User: Which surface of the target does this nanobody cover? The target is a putative pyridoxamine 5'-phosphate oxidase domain protein from Actinomycetes.

Target sequence: MIPPDRTDDGAPNSTVALGRAEAMRLLAGIAYGRVVFTRDALPAIRAVNHVVEADGRVVVRTRLTSRLTSAIRADSGVVVAYEADEIDPGTHTGWSVVVTGLARPVADPHRVARYERMLRPWTAATMDTVVEIEPTIVTGIRLVGAPESPGPPAPPTPSPKAEKNDLPR

Starting nanobody: QVQLVETGGGLVQAGGSLRLSCATSGFSIEYYSMGWYRQAPGKERELVASITRFGRTDYADSVKGRFTISRDNAKNTISLEMNSLKPDDTAVYYCNIIYIGYYGPDNWGQGTQVTVSS

The predicted pose of the binder on its target:
């Protein structure tokens, strides 16, 4: 989150808490995020692509650390956080969503095959694990723009690069 | 309470043109990629055009070069300009948010019928 406190003293942007339904809609409309987990008693983060299932579970395909993979395969699961956002650096408007819940391997081979087609790796990496995350806690914020102000020119806006899987089938 | 209202369909001869409009409420389209879908009788609904919140567009091969999607975030609307229409374009057309995977839109509008006669 980029705070806009010095760029527009007249009317700073505000935040609005998102309800669960809107947060899940926003998450389901973007192709990538970052999974946050604990590795060796330290926080770790990995950027991954995702899809959202009909029941709201977040499915990722990623090479995880051996500790995380072992805990998931031992069927005990691991609690993770999953975050996605889309913030316009020029207007400082947008949203951020966090899902917290248990991560487990997807067991059904038919679902695994389907997800592997939908979650094509951005690199030539292999040995990925298909993992689903229960959306037990869903939180989010929306950054709402201030009234118009004659401010300085906005910095260049980087475009998101994750446009793959925008089309069904 | 997402609501989507599609208009602008009708009967047109092959080679003709139509402009569809989608009025949305219950959410702000500026935060979403939006799309036009179509469903012919006996077929699955398919995405034919999409537009990201930054204005980048993509099209199904069957309509590329003939259809143009646009958005007006201030009016909370999206449009589809359809040119050089073919009988295979006959379908009910719907707009919605673009989702990835099987988390699909729960709130479809009534759609607008496009019928292209040969």
């Amino acid at each position: 989150m980029i705070p806009p406190d010095r760029t527009d003293d007249g009317a700073p942007n505000s935040t609005v808490a998102l309800g669960r339904a809107e947060a899940m809609r926003l998450l389901a409309g973007i192709a990538y995020g970052r999974v946050v987990f604990t590795r060796d008693a330290l926080p770790a983060i990995r950027a991954v692509n995702h899809v959202v299932e009909a029941d709201g579970r977040v499915v990722v395909r990623t090479r995880l650390t051996s500790r995380l993979t072992s805990a998931i395969r031992a069927d005990s699961g691991v609690v993770v956080a999953y975050e996605a956002d889309e913030i316009d650096p020029g207007t400082h408007t947008g949203w951020s969503v966090v899902v917290t819940g248990l991560a487990r391997p997807v067991a059904d081979p038919h679902r695994v095959a389907r997800y592997e087609r939908m979650l094509r790796p951005w690199t030539a990496a292999t040995m990925d694990t298909v993992v689903e995350i229960e959306p037990t806690i869903v939180t989010g914020i929306r950054l709402v723009g201030a009234p118009e102000s004659p401010g300085p020119p906005a910095p260049p806006t980087p475009s998101p690069k994750a446009e793959k899987n925008d089309l069904p089938r | 309470q997402v609501q989507l209202v599609e208009t602008g369909g009708g009967l047109v001869q092959a080679g003709g043109s139509l402009r569809l409009s989608c009025a949305t409420s219950g959410f702000s389209i500026e935060y979403y990629s939006m799309g036009w879908y179509r469903q012919a009788p006996g077929k699955e609904r398919e995405l034919v055009a999409s537009i990201t919140r930054f204005g980048r567009t993509d099209y199904a091969d069957s309509v590329k070069g003939r259809f143009t999607i646009s958005r007006d975030n201030a009016k909370n609307t999206i449009s589809l300009e359809m040119n050089s229409l073919k009988p295979d374009d006959t379908a009910v057309y719907y707009c919605n948010i673009i989702y990835i995977g099987y988390y699909g839109p729960d709130n479809w509008g009534q759609g607008t019928q496009v019928t292209v006669s040969s």

Expert: It covers a helix and the strands beside it. Every structure and binding outcome here is computed, not measured. Numbering runs sequentially along each chain, without an antibody scheme.

The binder's CDR3 loop lies against the target's helix around Arg25 and Ala28 and its strand at Val51 to Glu53. CDR1 also touches the helix and reaches target Gly94, Trp95 and Arg142, while CDR2 meets target Glu86.

User: In the first trial, what do the CDR3 substitutions Tyr99 to Leu and Ile100 to Arg do to predicted affinity?

Expert: Nothing meaningful, so the starting design remains the current lead. Leu99 touches target Arg25 and Ala28 as the tyrosine does. Arg100 keeps the backbone hydrogen bond to target Ala28 and the contact with Ala31, but trades packing against Ile30 and Val51 for a hydrogen bond to the His50 backbone. That polar gain may offset the nonpolar loss.

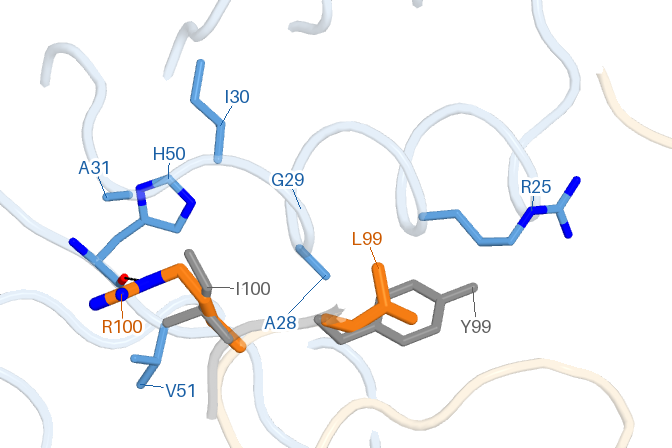
Tyr99 to Leu and Ile100 to Arg near target Arg25, Ala28 and His50, with old side chains gray, new ones orange and target residues blue. Throughout, dashed lines are the polar contacts of just the one model drawn; the description keeps to bonds found in a majority of the models.

User: Assume Asp58 to Asn and Ile100 to Tyr are introduced. Is binding predicted to drop?

Expert: No, it is predicted to rise, and this pair becomes the current lead. Tyr100 keeps the isoleucine's contacts, reaches target Gly29 and adds a backbone hydrogen bond to target Val52, although binder Tyr102 loses touch with target Arg114. Position 58, in CDR2, has no lasting contact either way. A closer fit between helix and strand could explain the gain, but neither substitution is tested alone.

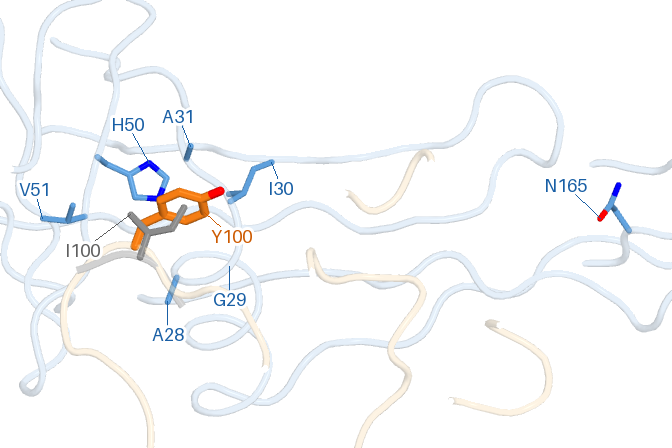
Ile100 to Tyr beside target Ala28, Gly29, Ile30, Ala31 and Val51.

User: With Phe54 to Tyr and Tyr102 to Glu, does the modelled binder hold on as well as before?

Expert: No, far less well, and no reliable bound structure emerges. In the current lead, Phe54 rests against target Glu86, while Tyr102 touches target Met118 and bonds to Val52 backbone to backbone. A glutamate there might be repelled by nearby target Glu53, though the change at 54 could also contribute.

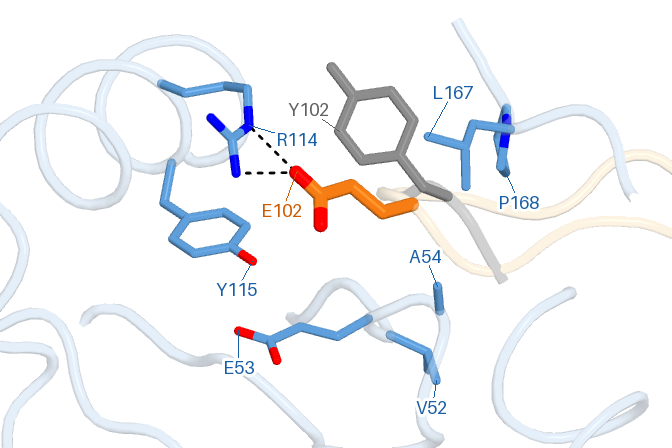
Tyr102 to Glu near target Val52, Glu53 and Arg114.

User: Report the expected binding outcome of Phe54 to Trp relative to the current lead.

Expert: Likely comparable, so it is not kept. This CDR2 residue still lies against target Glu86, now also hydrogen bonding to it and touching Asp88. The larger ring appears to fit, but its extra contacts bring no clear benefit.

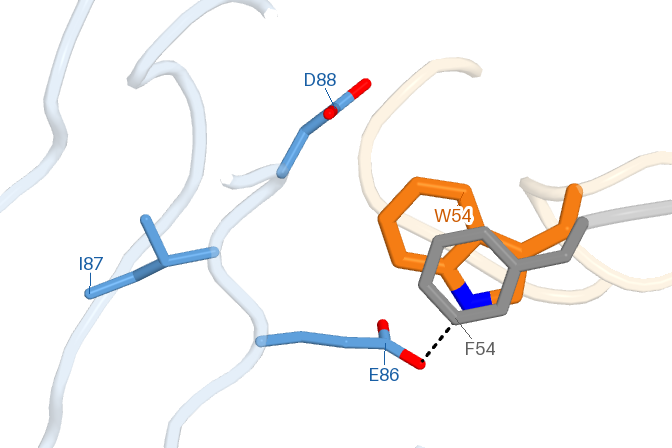
Phe54 to Trp beside target Glu86, Ile87 and Asp88.

User: What does Tyr99 to Leu alone do to predicted affinity?

Expert: Affinity holds steady, and the current lead stays. Leucine keeps the contact with target Ala28 but no longer reaches Arg25, and binder Arg53 loses its salt bridge to target Glu86. Position 99 seems not to need an aromatic ring.

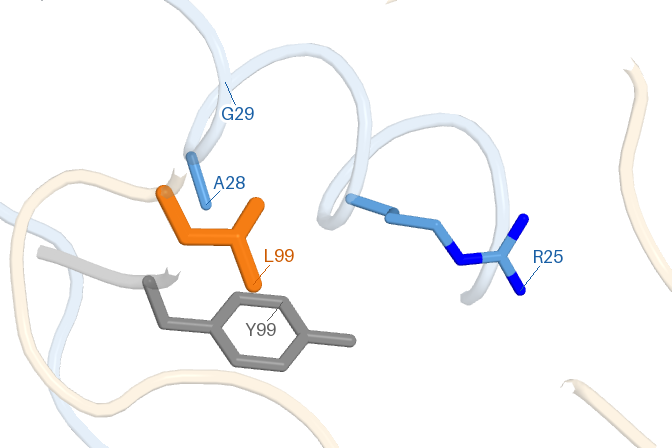
Tyr99 to Leu beside target Arg25, Ala28 and Gly29.

User: Suppose Tyr99 to Leu comes with Gly104 to Glu. Is binding predicted to drop?

Expert: Yes, it is, and the model cannot place the binder with confidence. Leu99 alone is tolerated, which points to Glu104. Gly104 has no stable target contact to lose, so perhaps CDR3 needs glycine's flexibility or small size there.

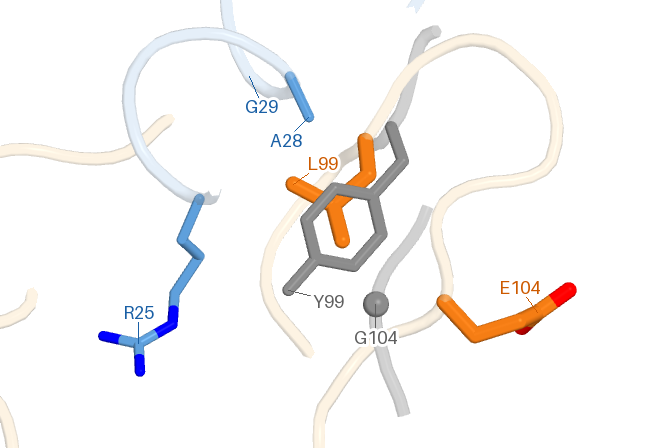
Tyr99 to Leu and Gly104 to Glu, with target Arg25, Ala28 and Gly29.

User: Is the variant with Tyr100 to Phe and Tyr102 to Phe predicted to hold on as well?

Expert: No, less well. Each substitution removes only a hydroxyl, yet Phe100 loses the contact with target Val51 and the backbone bond to Val52, and binder Tyr103 leaves target Gly56. Phe102 keeps its backbone bond and the Met118 contact while adding target Glu53, Arg114 and Tyr115. Looser seating along the strand may outweigh those additions, but the two effects cannot be separated.

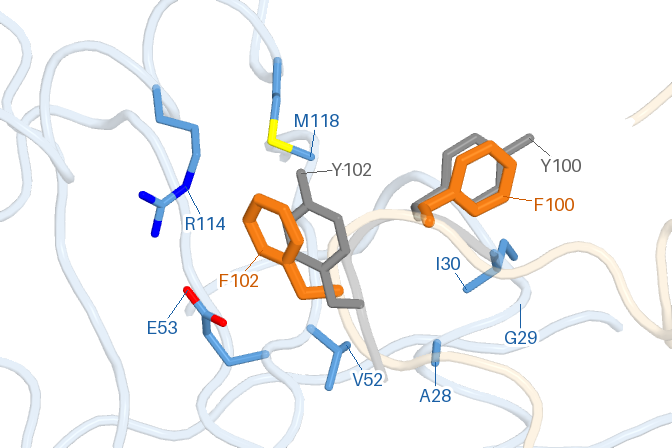
Tyr100 to Phe and Tyr102 to Phe near target Ala28, Val52, Arg114 and Met118.

User: What is the expected outcome of Tyr100 to Val against the current lead?

Expert: Likely about the same, so Tyr100 stays. Valine gives up target Gly29 and Ile30 but still touches Ala31 and Val51 and keeps the backbone bonds to Ala28 and Val52. In this design, those bonds may matter more than side-chain size.

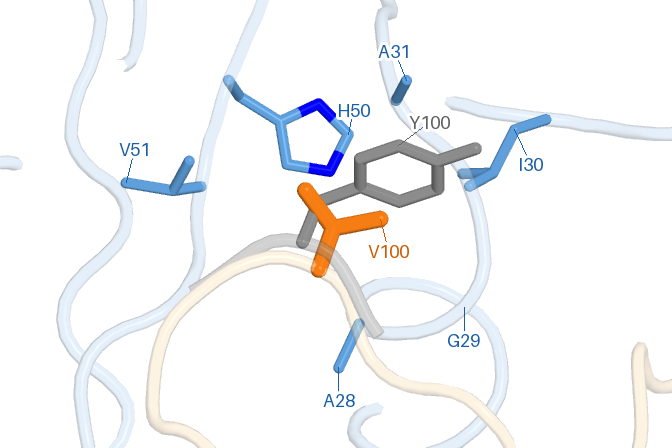
Tyr100 to Val beside target Ala28, Gly29, Ile30, Ala31 and Val51.

User: What does Tyr32 to Glu, in CDR1, do to predicted affinity?

Expert: It lowers it sharply, leaving no dependable binding mode. Tyr32 hydrogen bonds to target Arg25 and lies against both Arg25 and Leu26. Glutamate could in principle pair with the arginine, but it probably cannot replace the ring's broad contact with the helix.

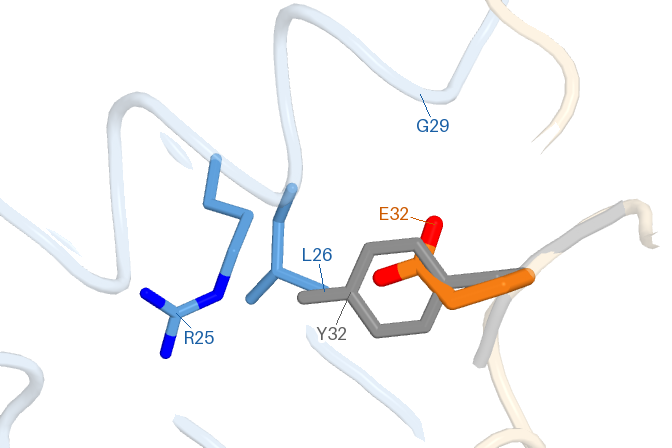
Tyr32 to Glu, laid onto the earlier design's pose, beside target Arg25, Leu26 and Gly29.

User: Assume Tyr99 to Leu and Tyr102 to Arg are introduced. Is binding predicted to fall?

Expert: No, it is predicted to rise, and both are carried into the current lead. Leu99 again touches only target Ala28. Arg102 keeps the backbone bond to target Val52 and swaps Met118 for Ala54. Since Leu99 alone changes little, the arginine probably supplies the gain. Attraction to target Glu53 is conceivable, but no salt bridge appears in this model and the positive target Arg114 is close, so the contacts leave the gain unexplained.

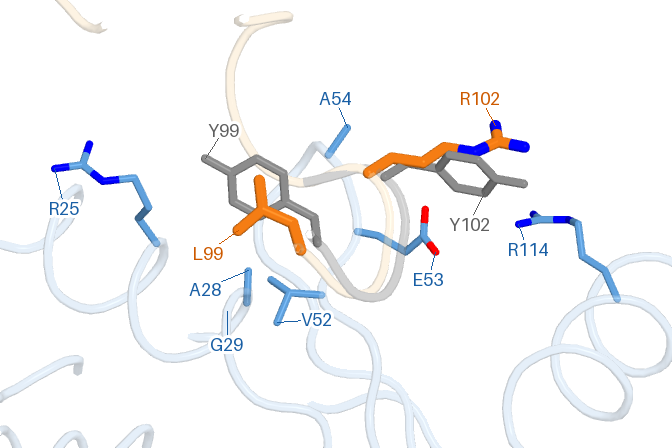
Tyr99 to Leu and Tyr102 to Arg near target Ala28, Val52, Glu53, Ala54 and Arg114.

User: Does the Tyr100 to Leu variant hold on as well in the predictions?

Expert: No, its hold is weaker. Leucine keeps target Ala28, Ile30 and Ala31 but loses Gly29, Val51 and the backbone bond to Val52. Elsewhere, binder Tyr32 and Arg53 lose hydrogen bonds to target Arg25 and the Glu86 backbone. New contacts from binder Leu99, Arg102 and Tyr103 do not appear to compensate. As in the Phe100 variant, the decline accompanies a partial retreat from the strand.

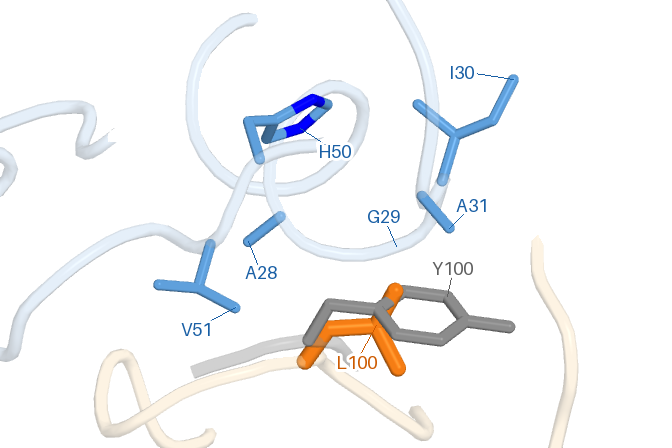
Tyr100 to Leu beside target Ala28, Gly29, Ile30, Ala31 and Val51.

User: Report the expected outcome of Tyr100 to Val in the current lead.

Expert: Likely severely impaired, with no trustworthy bound structure. The same substitution is tolerated alongside Tyr99 and Tyr102. With both of those rings gone, the loop may depend more on Tyr100's packing from target Gly29 to Val51. Tolerance in one design need not transfer to another.

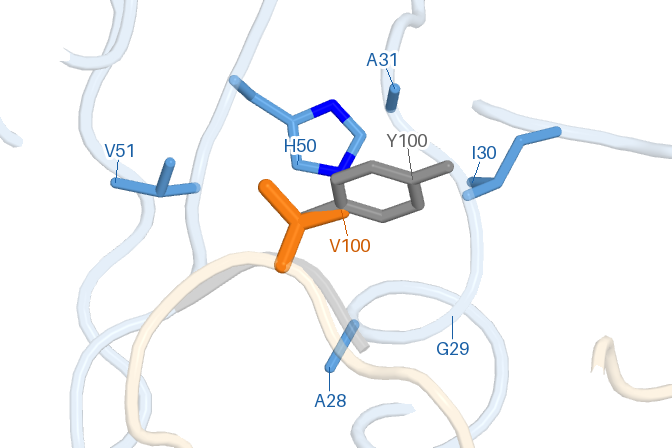
Tyr100 to Val near target Gly29, Ile30, His50 and Val51.

User: What do Phe27 to Tyr and Tyr103 to Ile do to predicted affinity?

Expert: They lower it greatly, and the binder finds no convincing position. Phe27, in CDR1, only grazes target Arg25. Tyr103 spans target Met24, Arg25, Ala28, Val52 and Gly56 and bonds to the Val52 backbone. Isoleucine probably cannot bridge helix and strand that way, though this trial does not isolate it.

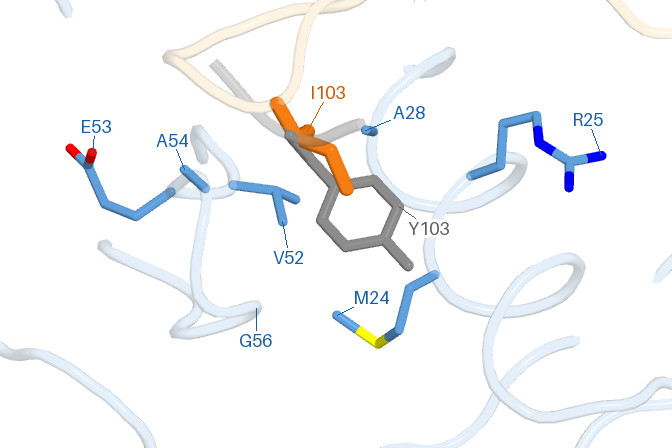
Tyr103 to Ile among target Met24, Arg25, Ala28, Val52 and Gly56.

User: Assume Leu99 to Tyr and Tyr100 to Pro. Is binding predicted to drop?

Expert: Yes, steeply, with no credible complex. Tyrosine at 99 sits against target Ala28 in earlier leads, so proline is the likelier cause. It lacks the backbone NH needed to donate a hydrogen bond, at a position whose backbone bonds to target Ala28 and Val52, and it constrains the loop.

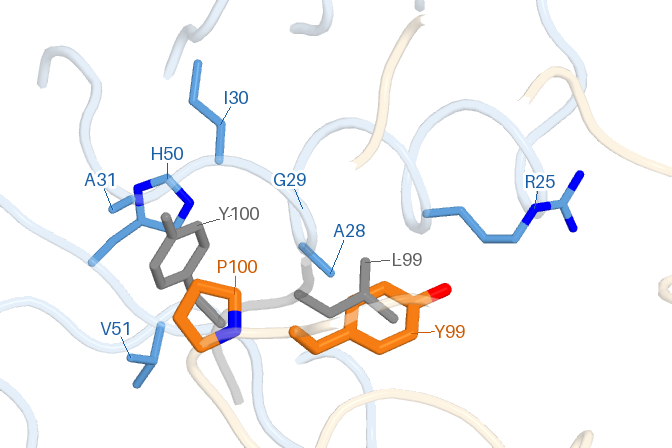
Leu99 to Tyr and Tyr100 to Pro near target Arg25, Ala28, Ile30 and Val51.

User: With Leu99 to Met and Tyr103 to Ile, is the binder expected to hold on as well?

Expert: No, far less well, and its placement is again uncertain. Leu99 touches only target Ala28, and methionine is a conservative replacement. Both variants carrying Ile103 fare badly with different partners, which strengthens the inference that Tyr103's reach from helix to strand matters.

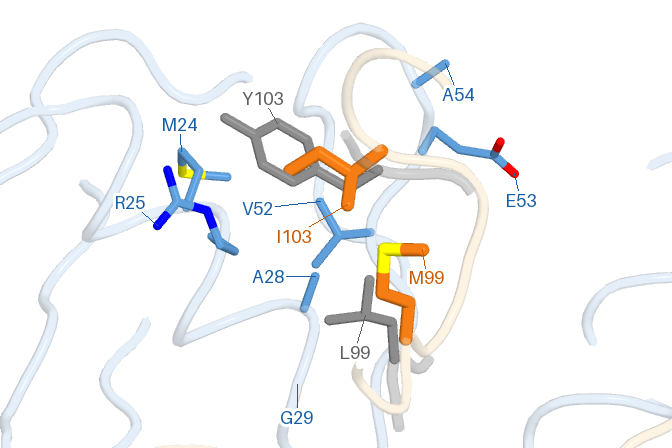
Leu99 to Met and Tyr103 to Ile near target Met24, Arg25, Ala28 and Val52.

User: What is the expected outcome of Pro105 to Glu relative to the current lead?

Expert: Likely improved, and it becomes the current lead. Neither residue at this CDR3 position makes a lasting target contact. However, binder Arg102 now forms a salt bridge with target Glu53, and framework Val2 touches target Arg25. The effect seems indirect, perhaps because removing the rigid proline lets the loop settle differently.

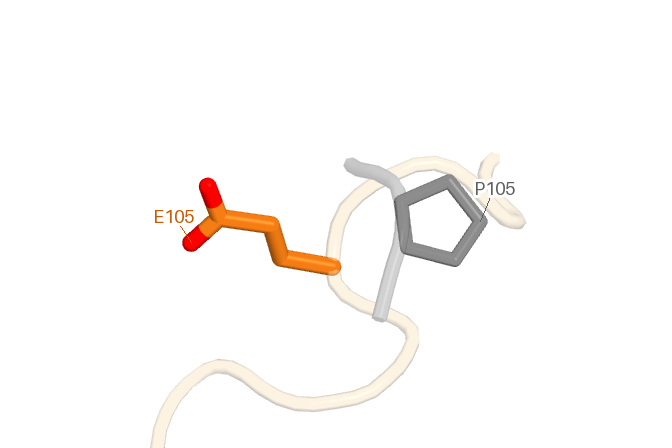
Pro105 to Glu, with no target residue close enough to be drawn.

User: Which design is best overall?

Expert: The one carrying Asp58 to Asn, Tyr99 to Leu, Ile100 to Tyr, Tyr102 to Arg and Pro105 to Glu. It is predicted to bind far better than the start, with moderate confidence in the modelled interface.

Final nanobody: QVQLVETGGGLVQAGGSLRLSCATSGFSIEYYSMGWYRQAPGKERELVASITRFGRTNYADSVKGRFTISRDNAKNTISLEMNSLKPDDTAVYYCNIILYGRYGEDNWGQGTQVTVSS

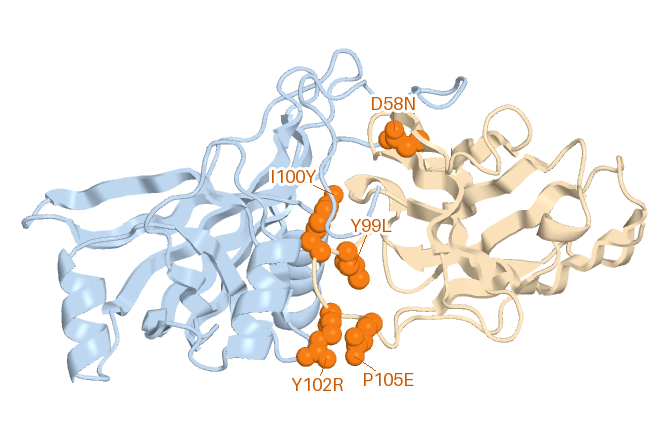
The whole final complex, with the target pale blue, the binder pale orange and side chains that differ from the start as orange spheres.

User: What does this target want from a binder?

Expert: The predictions favor a CDR3 that bridges the helix and strand, with backbone bonds from position 100 to target Ala28 and Val52, and from 102 and 103 to Val52. Tyrosine is the most dependable choice at 100 and appears important at 103. Arginine suits 102, where it can pair with target Glu53. In CDR1, the predictions favor Tyr32 against target Arg25 and Leu26.

Position 99 accepts leucine or tyrosine, and 54 accepts phenylalanine or tryptophan. Glutamate is favored over proline at 105, apparently indirectly. Binder Tyr31, against target Trp95, and Arg53, paired with target Glu86, also form part of the interface but are never varied.

The predictions argue against glutamate at 32, and against leucine or valine at 100 once Leu99 and Arg102 are present. On the weaker evidence of paired substitutions, they also disfavor proline at 100, isoleucine at 103, glutamate at 102 or 104, and phenylalanine at both 100 and 102.